The target was a DNA ligase D 3'-phosphoesterase domain-containing protein from a Planctomycetota bacterium.

Target sequence: MDGSPRAFVVQEHQVAPGDLHYDLMIEAGEVLVTFQLDEAPRAEGVVGRRSFDHRRRYLDYEGPISQDRGEVRIWDRGQVEDLEGDPRASSYRLRFSGRRLRGEWALHEAGERVRLARESA

Starting minibinder: LPSAEGLSEEEQQEVAKQILELFEKRYEENKERLAEAGISKKEVKNAGSQAVTYFELVKEGANPEEAVEAAYLNSPNLLFKRIYRILFLQ

Computed backbone of the complex, before any changes:
Amino acid sequence: MDGSPRAFVVQEHQVAPGDLHYDLMIEAGEVLVTFQLDEAPRAEGVVGRRSFDHRRRYLDYEGPISQDRGEVRIWDRGQVEDLEGDPRASSYRLRFSGRRLRGEWALHEAGERVRLARESA
Amino acid sequence: LPSAEGLSEEEQQEVAKQILELFEKRYEENKERLAEAGISKKEVKNAGSQAVTYFELVKEGANPEEAVEAAYLNSPNLLFKRIYRILFLQ
Repeated sequence: MDGSPRAFVVQEHQVAPGDLHYDLMIEAGEVLVTFQLDEAPRAEGVVGRRSFDHRRRYLDYEGPISQDRGEVRIWDRGQVEDLEGDPRASSYRLRFSGRRLRGEWALHEAGERVRLARESA
Repeated sequence: LPSAEGLSEEEQQEVAKQILELFEKRYEENKERLAEAGISKKEVKNAGSQAVTYFELVKEGANPEEAVEAAYLNSPNLLFKRIYRILFLQ
């Protein structure tokens, strides 16, 4: 199957001083499949949870979140290639081409959590 | 569920504010059950924020209770769903 690259963004959401999380958003058609990560992605792995699909406009959004819910900055952006599965699969292997995130990674869902980690040999 | 698109921007902002207030109220009413379930105040506050985000993205529900129900029915976040069940379904 010829998989066209998907746009992705990782947004750093500063909810309040000392309170932040990271939203990984991956293009799937007209929406962004979204994962709320507890920490900035790192090779050893981070955990998070699936979240609501977001609109594509969030690929480039920085600024305040309504109702005094903090501010968002872009932490990374670029493209993702599917290696196995897709953003909605419980096991998804992908290749990032971003400024920070590069190489082969996997998202694995188990129970209420997902784990994002780099696939190093 | 009824659409919120017939509401003015001001009315939609009021519903969003009321969603957050509703989560705060239900947190206070269910502190012991939440603690027993291993759910923190921060996680409940995050759930309220997620419900507002969903409401603003899809504009479903004409009042806070309907908007939160719509988010529950459509959320892939299993913790969010567990929080909803404790706070809104007895």

Every structure and outcome here was computed rather than measured, with each effect judged by comparing predicted interfaces.

## Design 1: Leu78

Changing the binder's leucine 78 to phenylalanine was predicted to impair binding relative to the parent, meaning the best design so far. Leu78, in helix 4, rested against target Glu112, and the aromatic ring did the same. The extra bulk found no new partner, though that alone did not explain the drop.

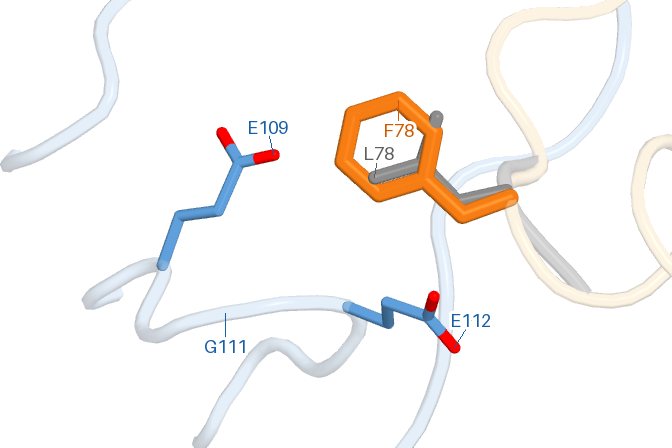
Leucine 78 to phenylalanine, with the old side chain in gray, the new one in orange, and target Glu109, Gly111 and Glu112 in blue. Only one of the repeated predictions is pictured each time, with dashes for its possible hydrogen bonds; the text goes by what most predictions agree on, which may be fewer bonds.

## Design 2: Val58 and Arg82

In this model, valine 58 to tyrosine with arginine 82 to methionine appeared to leave the binder far worse at binding. Val58 in helix 2 had no lasting contact, whereas Arg82 in helix 4 formed a salt bridge with target Glu112. The variant could not be placed reliably. Either the lost charge or the added ring could have been responsible.

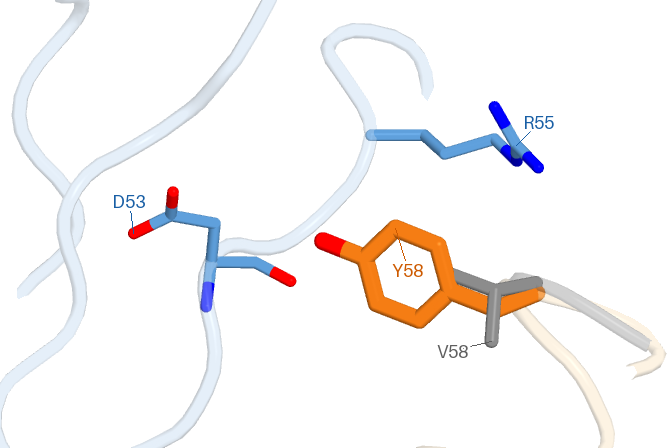
Valine 58 to tyrosine, overlaid on the parent's pose near target Asp53 and Arg55.

## Design 3: Gln13

Glutamine 13 to glutamate made for a better predicted binder, and this design became the parent. Both versions of the helix 1 residue made a backbone hydrogen bond with target Gln67. The edit added a negative charge with little change in shape, but the contacts offered no reason for the gain.

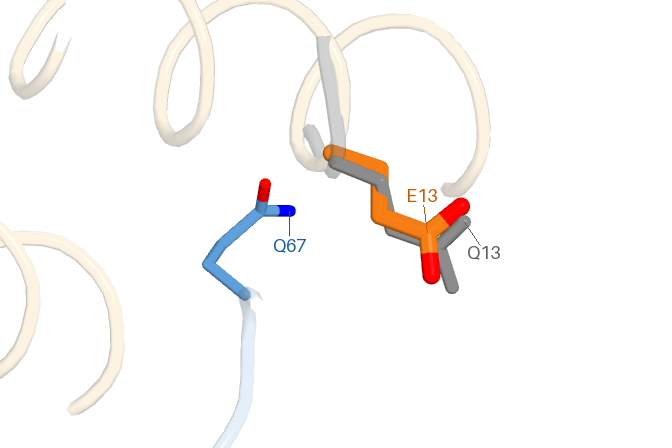
Glutamine 13 to glutamate beside target Gln67.

## Design 4: Lys42 and Asn46

With lysine 42 to arginine and asparagine 46 to alanine, both in helix 2, the design ranked below the parent in predicted binding. Arg42 kept the salt bridge to target Asp19, packed against that residue and added a hydrogen bond to the backbone of target Leu20. Ala46, however, gave up the hydrogen bond to target Gln36. That loss may have outweighed the new contacts, although neither edit was tested alone.

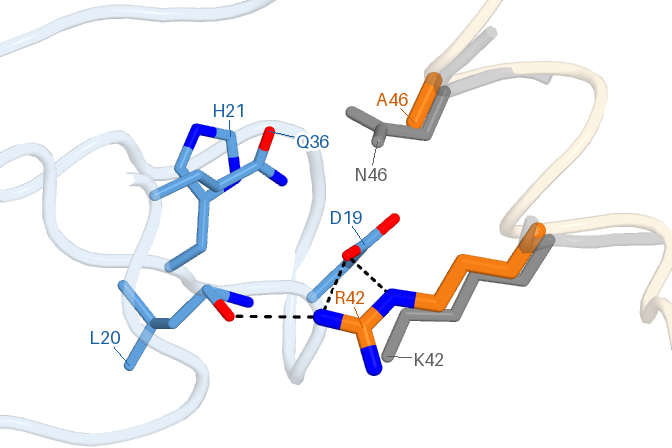
Lysine 42 to arginine and asparagine 46 to alanine, with target Asp19, Leu20, His21 and Gln36.

## Design 5: Asn77

Modelled binding with asparagine 77 to arginine worsened sharply. Asn77, in the loop before helix 4, lay against target Arg49 and hydrogen bonded to the backbone of target Arg50. The variant had no dependable binding pose. A long, positive side chain was plausibly a poor match for a site beside two arginines.

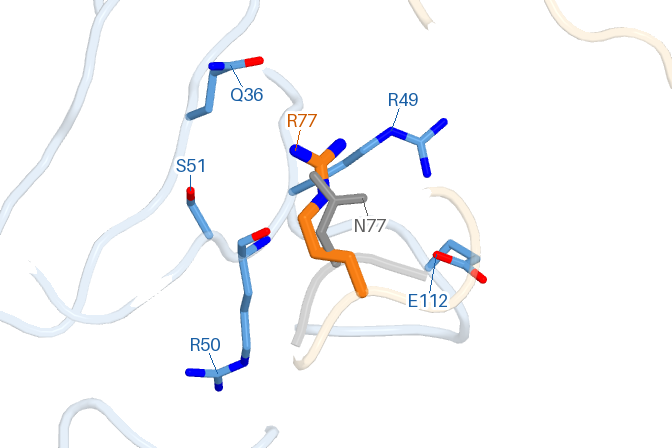
Asparagine 77 to arginine near target Arg49, Arg50 and Ser51.

## Design 6: Leu57 and Pro76

With leucine 57 to tyrosine and proline 76 to isoleucine, predicted engagement of the target waned. Leu57 in helix 2 had touched target His54 and Arg55, making a backbone hydrogen bond with the latter. Tyrosine lost that bond and lay against target Val31 and Arg55. In the loop, Pro76 had covered target Arg50, Ser51 and Phe52, while isoleucine reached only Arg50. Contacts gained elsewhere, including a salt bridge from binder Glu43 to target Arg49, apparently did not compensate.

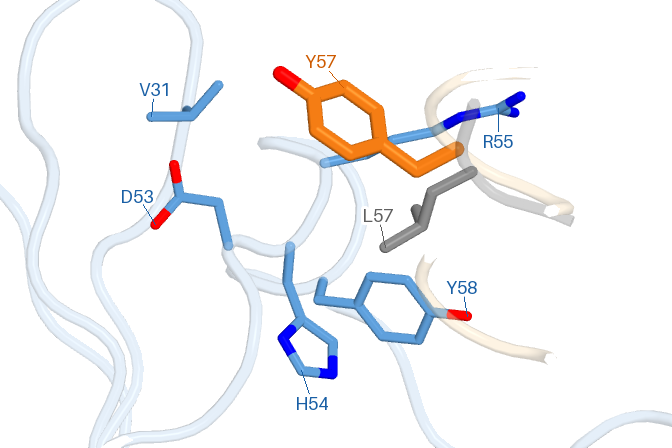
Leucine 57 to tyrosine among target Val31, Asp53, His54, Arg55 and Tyr58.

## Design 7: Pro76

Proline 76 to glycine probably impaired binding severely, going by the prediction. Glycine only grazed target Arg50 and no longer reached Ser51 or Phe52. Binder Asn77 also came away from target Arg49, although binder Glu43 and Phe80 picked up contacts. Proline offers both a compact packing surface and a restrained backbone, and the loop may have needed both.

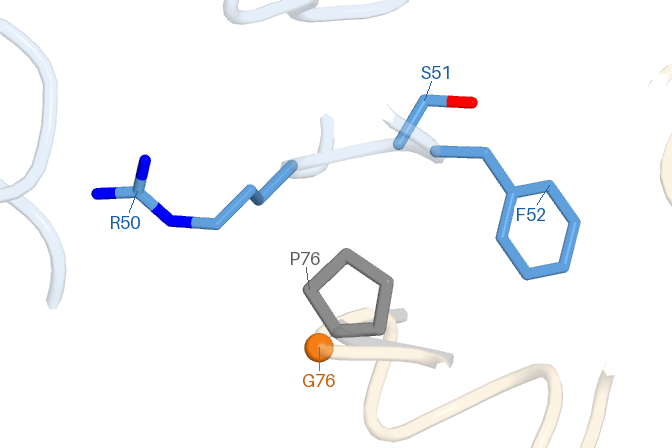
Proline 76 to glycine opposite target Arg50, Ser51 and Phe52.

## Design 8: Leu78

In the model, leucine 78 to valine seemed to leave the binder worse at binding the target. Valine still touched target Glu112, so no lost partner accounted for the result. Its shorter, beta-branched side chain may have fitted less snugly or suited helix 4 less well.

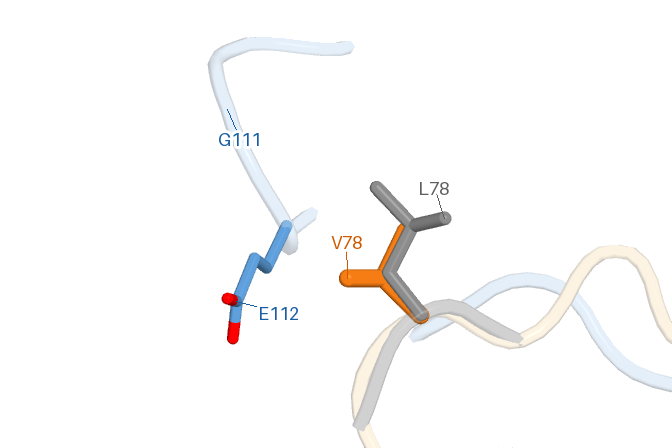
Leucine 78 to valine next to target Gly111 and Glu112.

## Design 9: Glu56 and Asn74

Glutamate 56 to methionine plus asparagine 74 to glutamine made for a much poorer binder in the prediction. Glu56 in helix 2 had hydrogen bonded to target Ser66 and formed a salt bridge with target Arg69, and methionine kept neither. Asn74 in helix 3 had only brushed target Phe52, and glutamine made no consistent contact. Losing the carboxylate seemed the likelier cause, but the paired edits left that unproven.

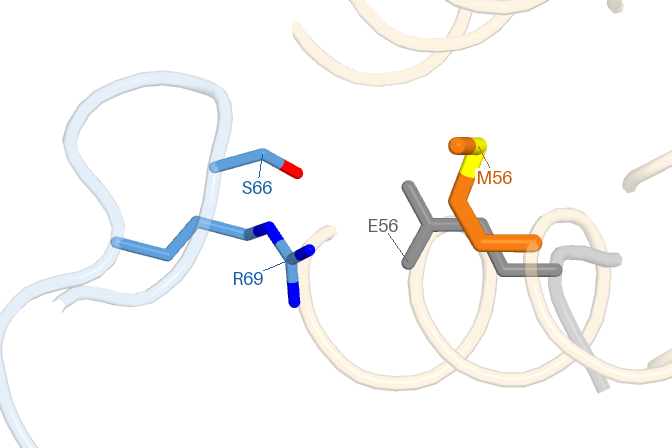
Glutamate 56 to methionine with target Ser66 and Arg69.

## Design 10: Thr53 and Leu78

With threonine 53 to serine and leucine 78 to arginine, the design fell far below the parent in computed binding. Ser53 in helix 2 kept the hydrogen bond to target Arg69 but, lacking threonine's methyl group, no longer packed against target His54. Arg78 touched target Gly111 and Glu112 and hydrogen bonded to the Gly111 backbone. Binder Leu57 also left His54, and binder Lys59 came close to the similarly charged target Arg55, suggesting that helix 2 sat less comfortably.

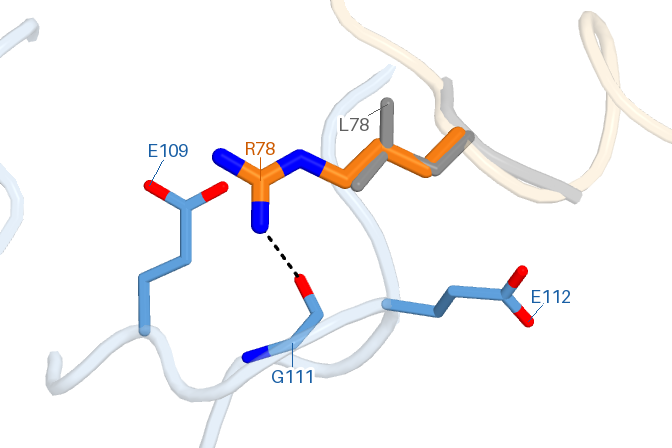
Leucine 78 to arginine near target Glu109, Gly111 and Glu112.

## Design 11: Pro76

Predicted binding with proline 76 to tryptophan worsened greatly. The large ring lay against target Arg88 instead of Arg50, Ser51 and Phe52. Binder Leu57 and Asn77 lost packing too, while binder Glu43 gained a salt bridge with target Arg49. Since glycine had also fared badly, this site seemed to need proline's particular shape.

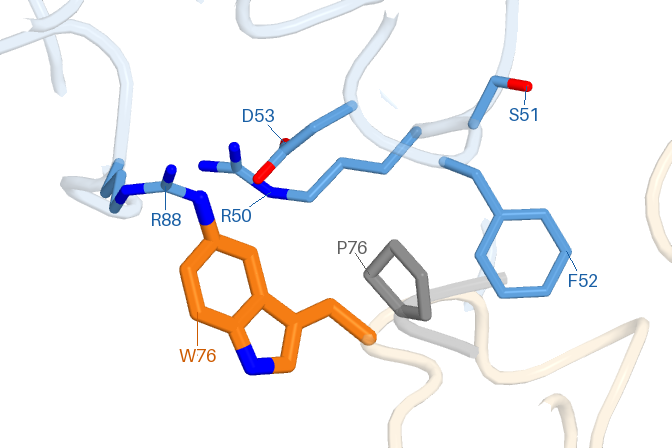
Proline 76 to tryptophan with target Arg50, Ser51, Phe52, Asp53 and Arg88.

## Design 12: Glu56 and Asn74

With glutamate 56 to asparagine and asparagine 74 to methionine, modelled engagement of the target fell steeply. No trustworthy pose emerged, so new contacts could not be read. Asparagine is polar, but it is shorter than glutamate and cannot form a salt bridge with target Arg69. This fitted a need for an acid at binder position 56, although position 74 had again changed alongside it.

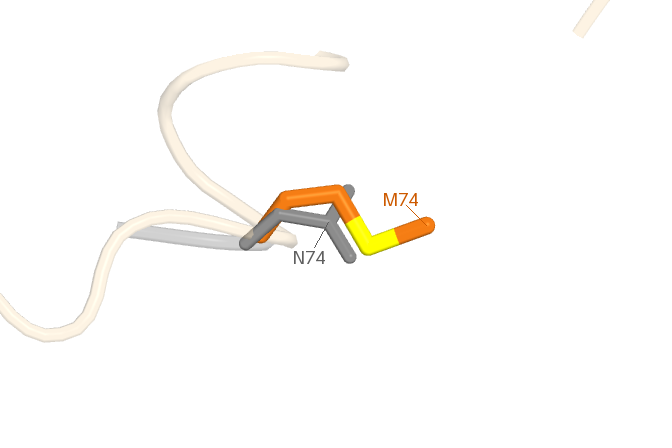
Asparagine 74 to methionine, overlaid on the parent's pose, with no target residue near enough to draw.

## Design 13: Ser49

Serine 49 to tryptophan was predicted to impair binding badly. Ser49 in helix 2 had held target Arg69 through hydrogen bonds, including a backbone one, and the variant's placement was uncertain. Tryptophan removed the hydroxyl and probably crowded an arginine already surrounded by binder Leu20, Val52, Thr53 and Glu56.

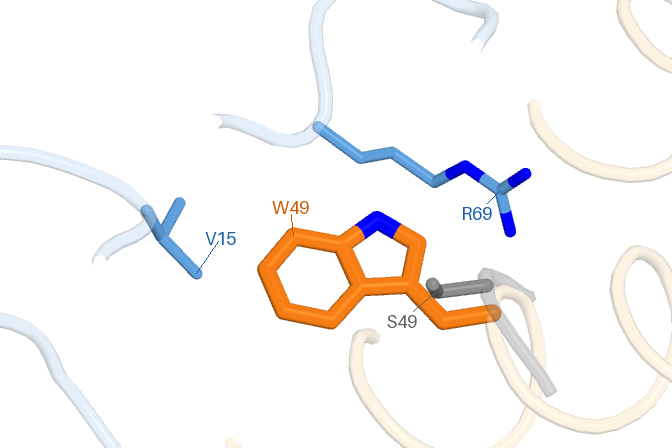
Serine 49 to tryptophan beside target Val15 and Arg69.

## Design 14: Glu13

As modelled, glutamate 13 to lysine appeared to leave the binder no better or worse at binding, so the parent kept Glu13. The backbone hydrogen bond with target Gln67 survived, and binder Lys42 added packing against target Asp19. Tolerance of a full charge reversal argued against a simple electrostatic explanation for design 3.

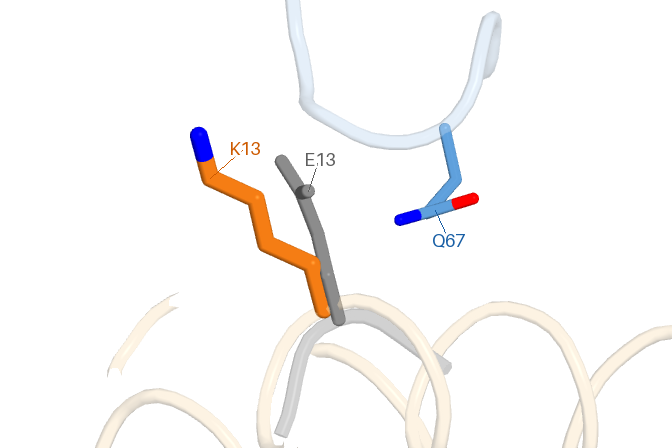
Glutamate 13 to lysine beside target Gln67.

## Design 15: Asn77 and Leu79

Asparagine 77 to histidine together with leucine 79 to methionine made for a far worse predicted binder. In the parent, both residues leaned on target Arg49, Leu79 doing so from helix 4, and Asn77 also bonded to the backbone of target Arg50. The variant could not be positioned with confidence. Disturbed packing around Arg49 was a plausible cause, but could not be pinned on either edit.

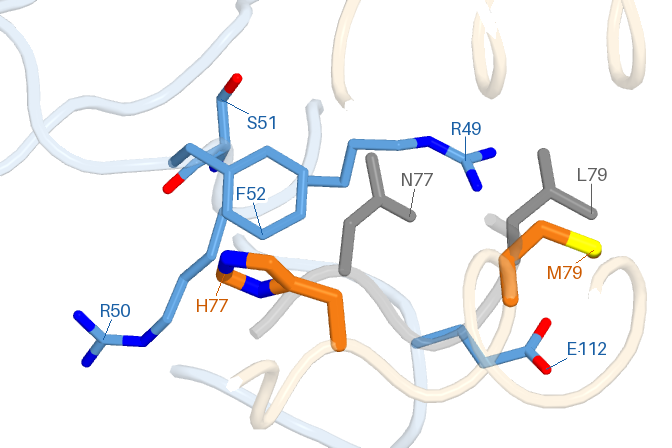
Asparagine 77 to histidine and leucine 79 to methionine near target Arg49, Arg50, Ser51, Phe52 and Glu112.

## Design 16: Glu13

With glutamate 13 to alanine, the design ranked about level with the parent in predicted binding and was not carried forward. As with lysine, the backbone hydrogen bond with target Gln67 remained and binder Lys42 packed against target Asp19. The contact at position 13 apparently did not require a long or charged side chain.

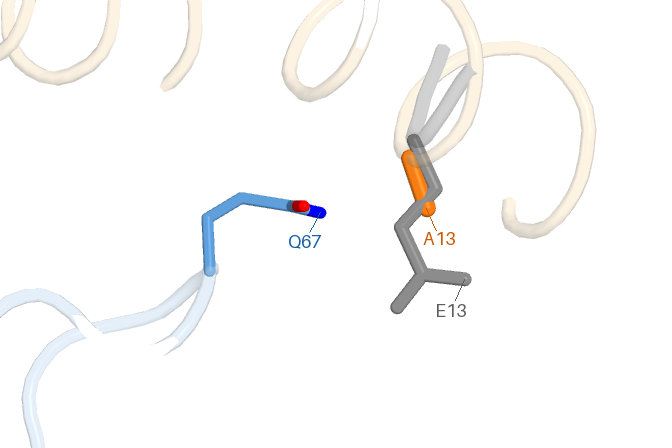
Glutamate 13 to alanine beside target Gln67.

## Design 17: Leu57

Computed binding with leucine 57 to aspartate improved, giving a new parent that carried Glu13 and Asp57. Aspartate gave up leucine's packing on target His54 and the backbone hydrogen bond with Arg55, but lay against target Arg55 and Tyr58 and formed a salt bridge with the target's own Arg57. An acid probably suited this basic patch better than a hydrocarbon did. Elsewhere, binder Gln50 gained a hydrogen bond to target Ser51 and binder Phe80 met target Phe52, while binder Asn77 lost its packing on target Arg49.

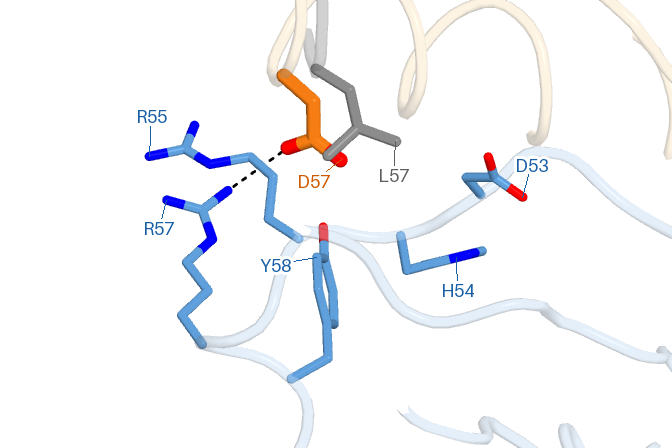
Leucine 57 to aspartate among target Asp53, His54, Arg55, Arg57 and Tyr58.

## Design 18: Lys42

With lysine 42 to histidine, predicted engagement of the target was essentially unchanged, and the parent kept Lys42. A hydrogen bond replaced the salt bridge to target Asp19, and binder Gln50 lost its bond to target Ser51. A polar partner for Asp19 seemed sufficient, even without a full positive charge.

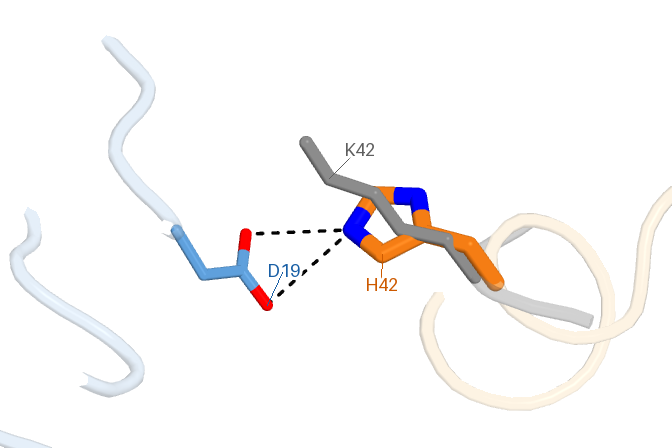
Lysine 42 to histidine facing target Asp19.

## Design 19: Ala62 and Asn77

Alanine 62 to lysine with asparagine 77 to aspartate was predicted to improve binding, and both loop edits were kept. Position 62 had no stable target contact before or after. Asp77 traded the hydrogen bond to the backbone of target Arg50 for a salt bridge with target Arg49, which also gained a hydrogen bond from binder Asn46. Charge pairing was the natural reading, and it fitted the poor result with arginine at 77, but a contribution from Lys62 could not be excluded.

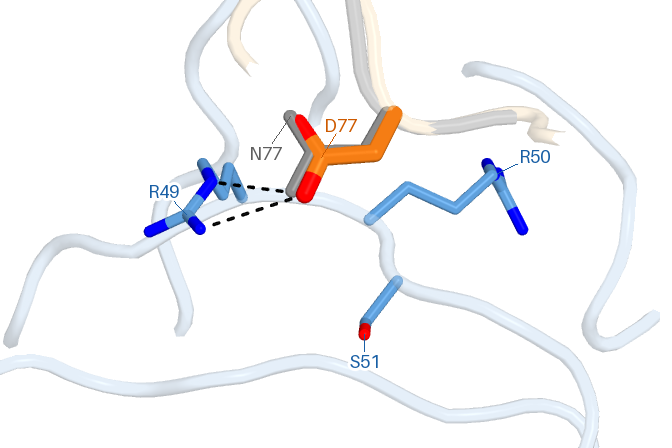
Asparagine 77 to aspartate with target Arg49, Arg50 and Ser51.

## What the predictions favored

Design 19 was the best overall, with a confidently modelled interface and far better predicted binding than the start. It carried glutamine 13 to glutamate, leucine 57 to aspartate, alanine 62 to lysine and asparagine 77 to aspartate.

Final sequence: LPSAEGLSEEEQEEVAKQILELFEKRYEENKERLAEAGISKKEVKNAGSQAVTYFEDVKEGKNPEEAVEAAYLNSPDLLFKRIYRILFLQ

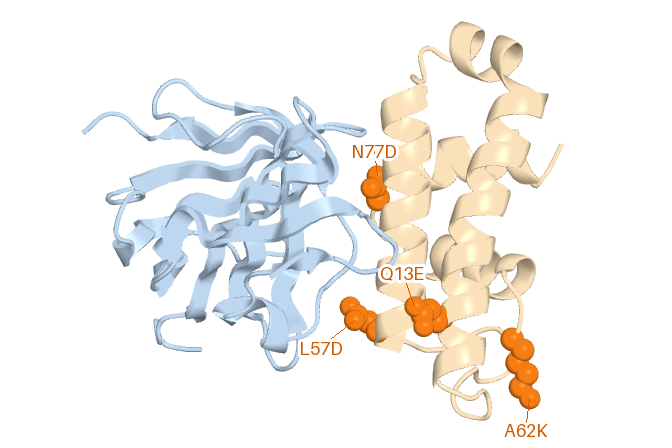
The whole final complex, with the target in pale blue, the binder in pale orange and the side chains that differ from the start as orange spheres.

The predictions favored acidic side chains facing the target's arginines. Binder Glu56 paired with Arg69, supported by the small hydroxyl residues Ser49 and Thr53, and binder Asp77 paired with Arg49. Binder Asp57 ended up packing against and hydrogen bonding with target Arg55 and Tyr58. Its salt bridge to target Arg57 was absent from the final model, so its value may not have rested on that one pair.

Packing centered on target Phe52, which was surrounded by binder Gln50, Tyr54, Ala71, Ser75, Pro76 and Phe80. Only Pro76 was varied among these, and every design that replaced it ranked lower. Against target Glu112, leucine was preferred at binder position 78, with Arg82 supplying a salt bridge. There was more freedom at binder position 42, where lysine or histidine served target Asp19, and at 13, where glutamate, lysine and alanine ranked alike.

The edits to avoid, on these predictions, were tryptophan at 49 or 76, glycine at 76, arginine at 77, and phenylalanine or valine at 78. Designs that gave up Asn46, Thr53, Glu56, Leu79 or Arg82 also ranked lower, so the predictions favored keeping those residues, though each was changed only alongside a second edit.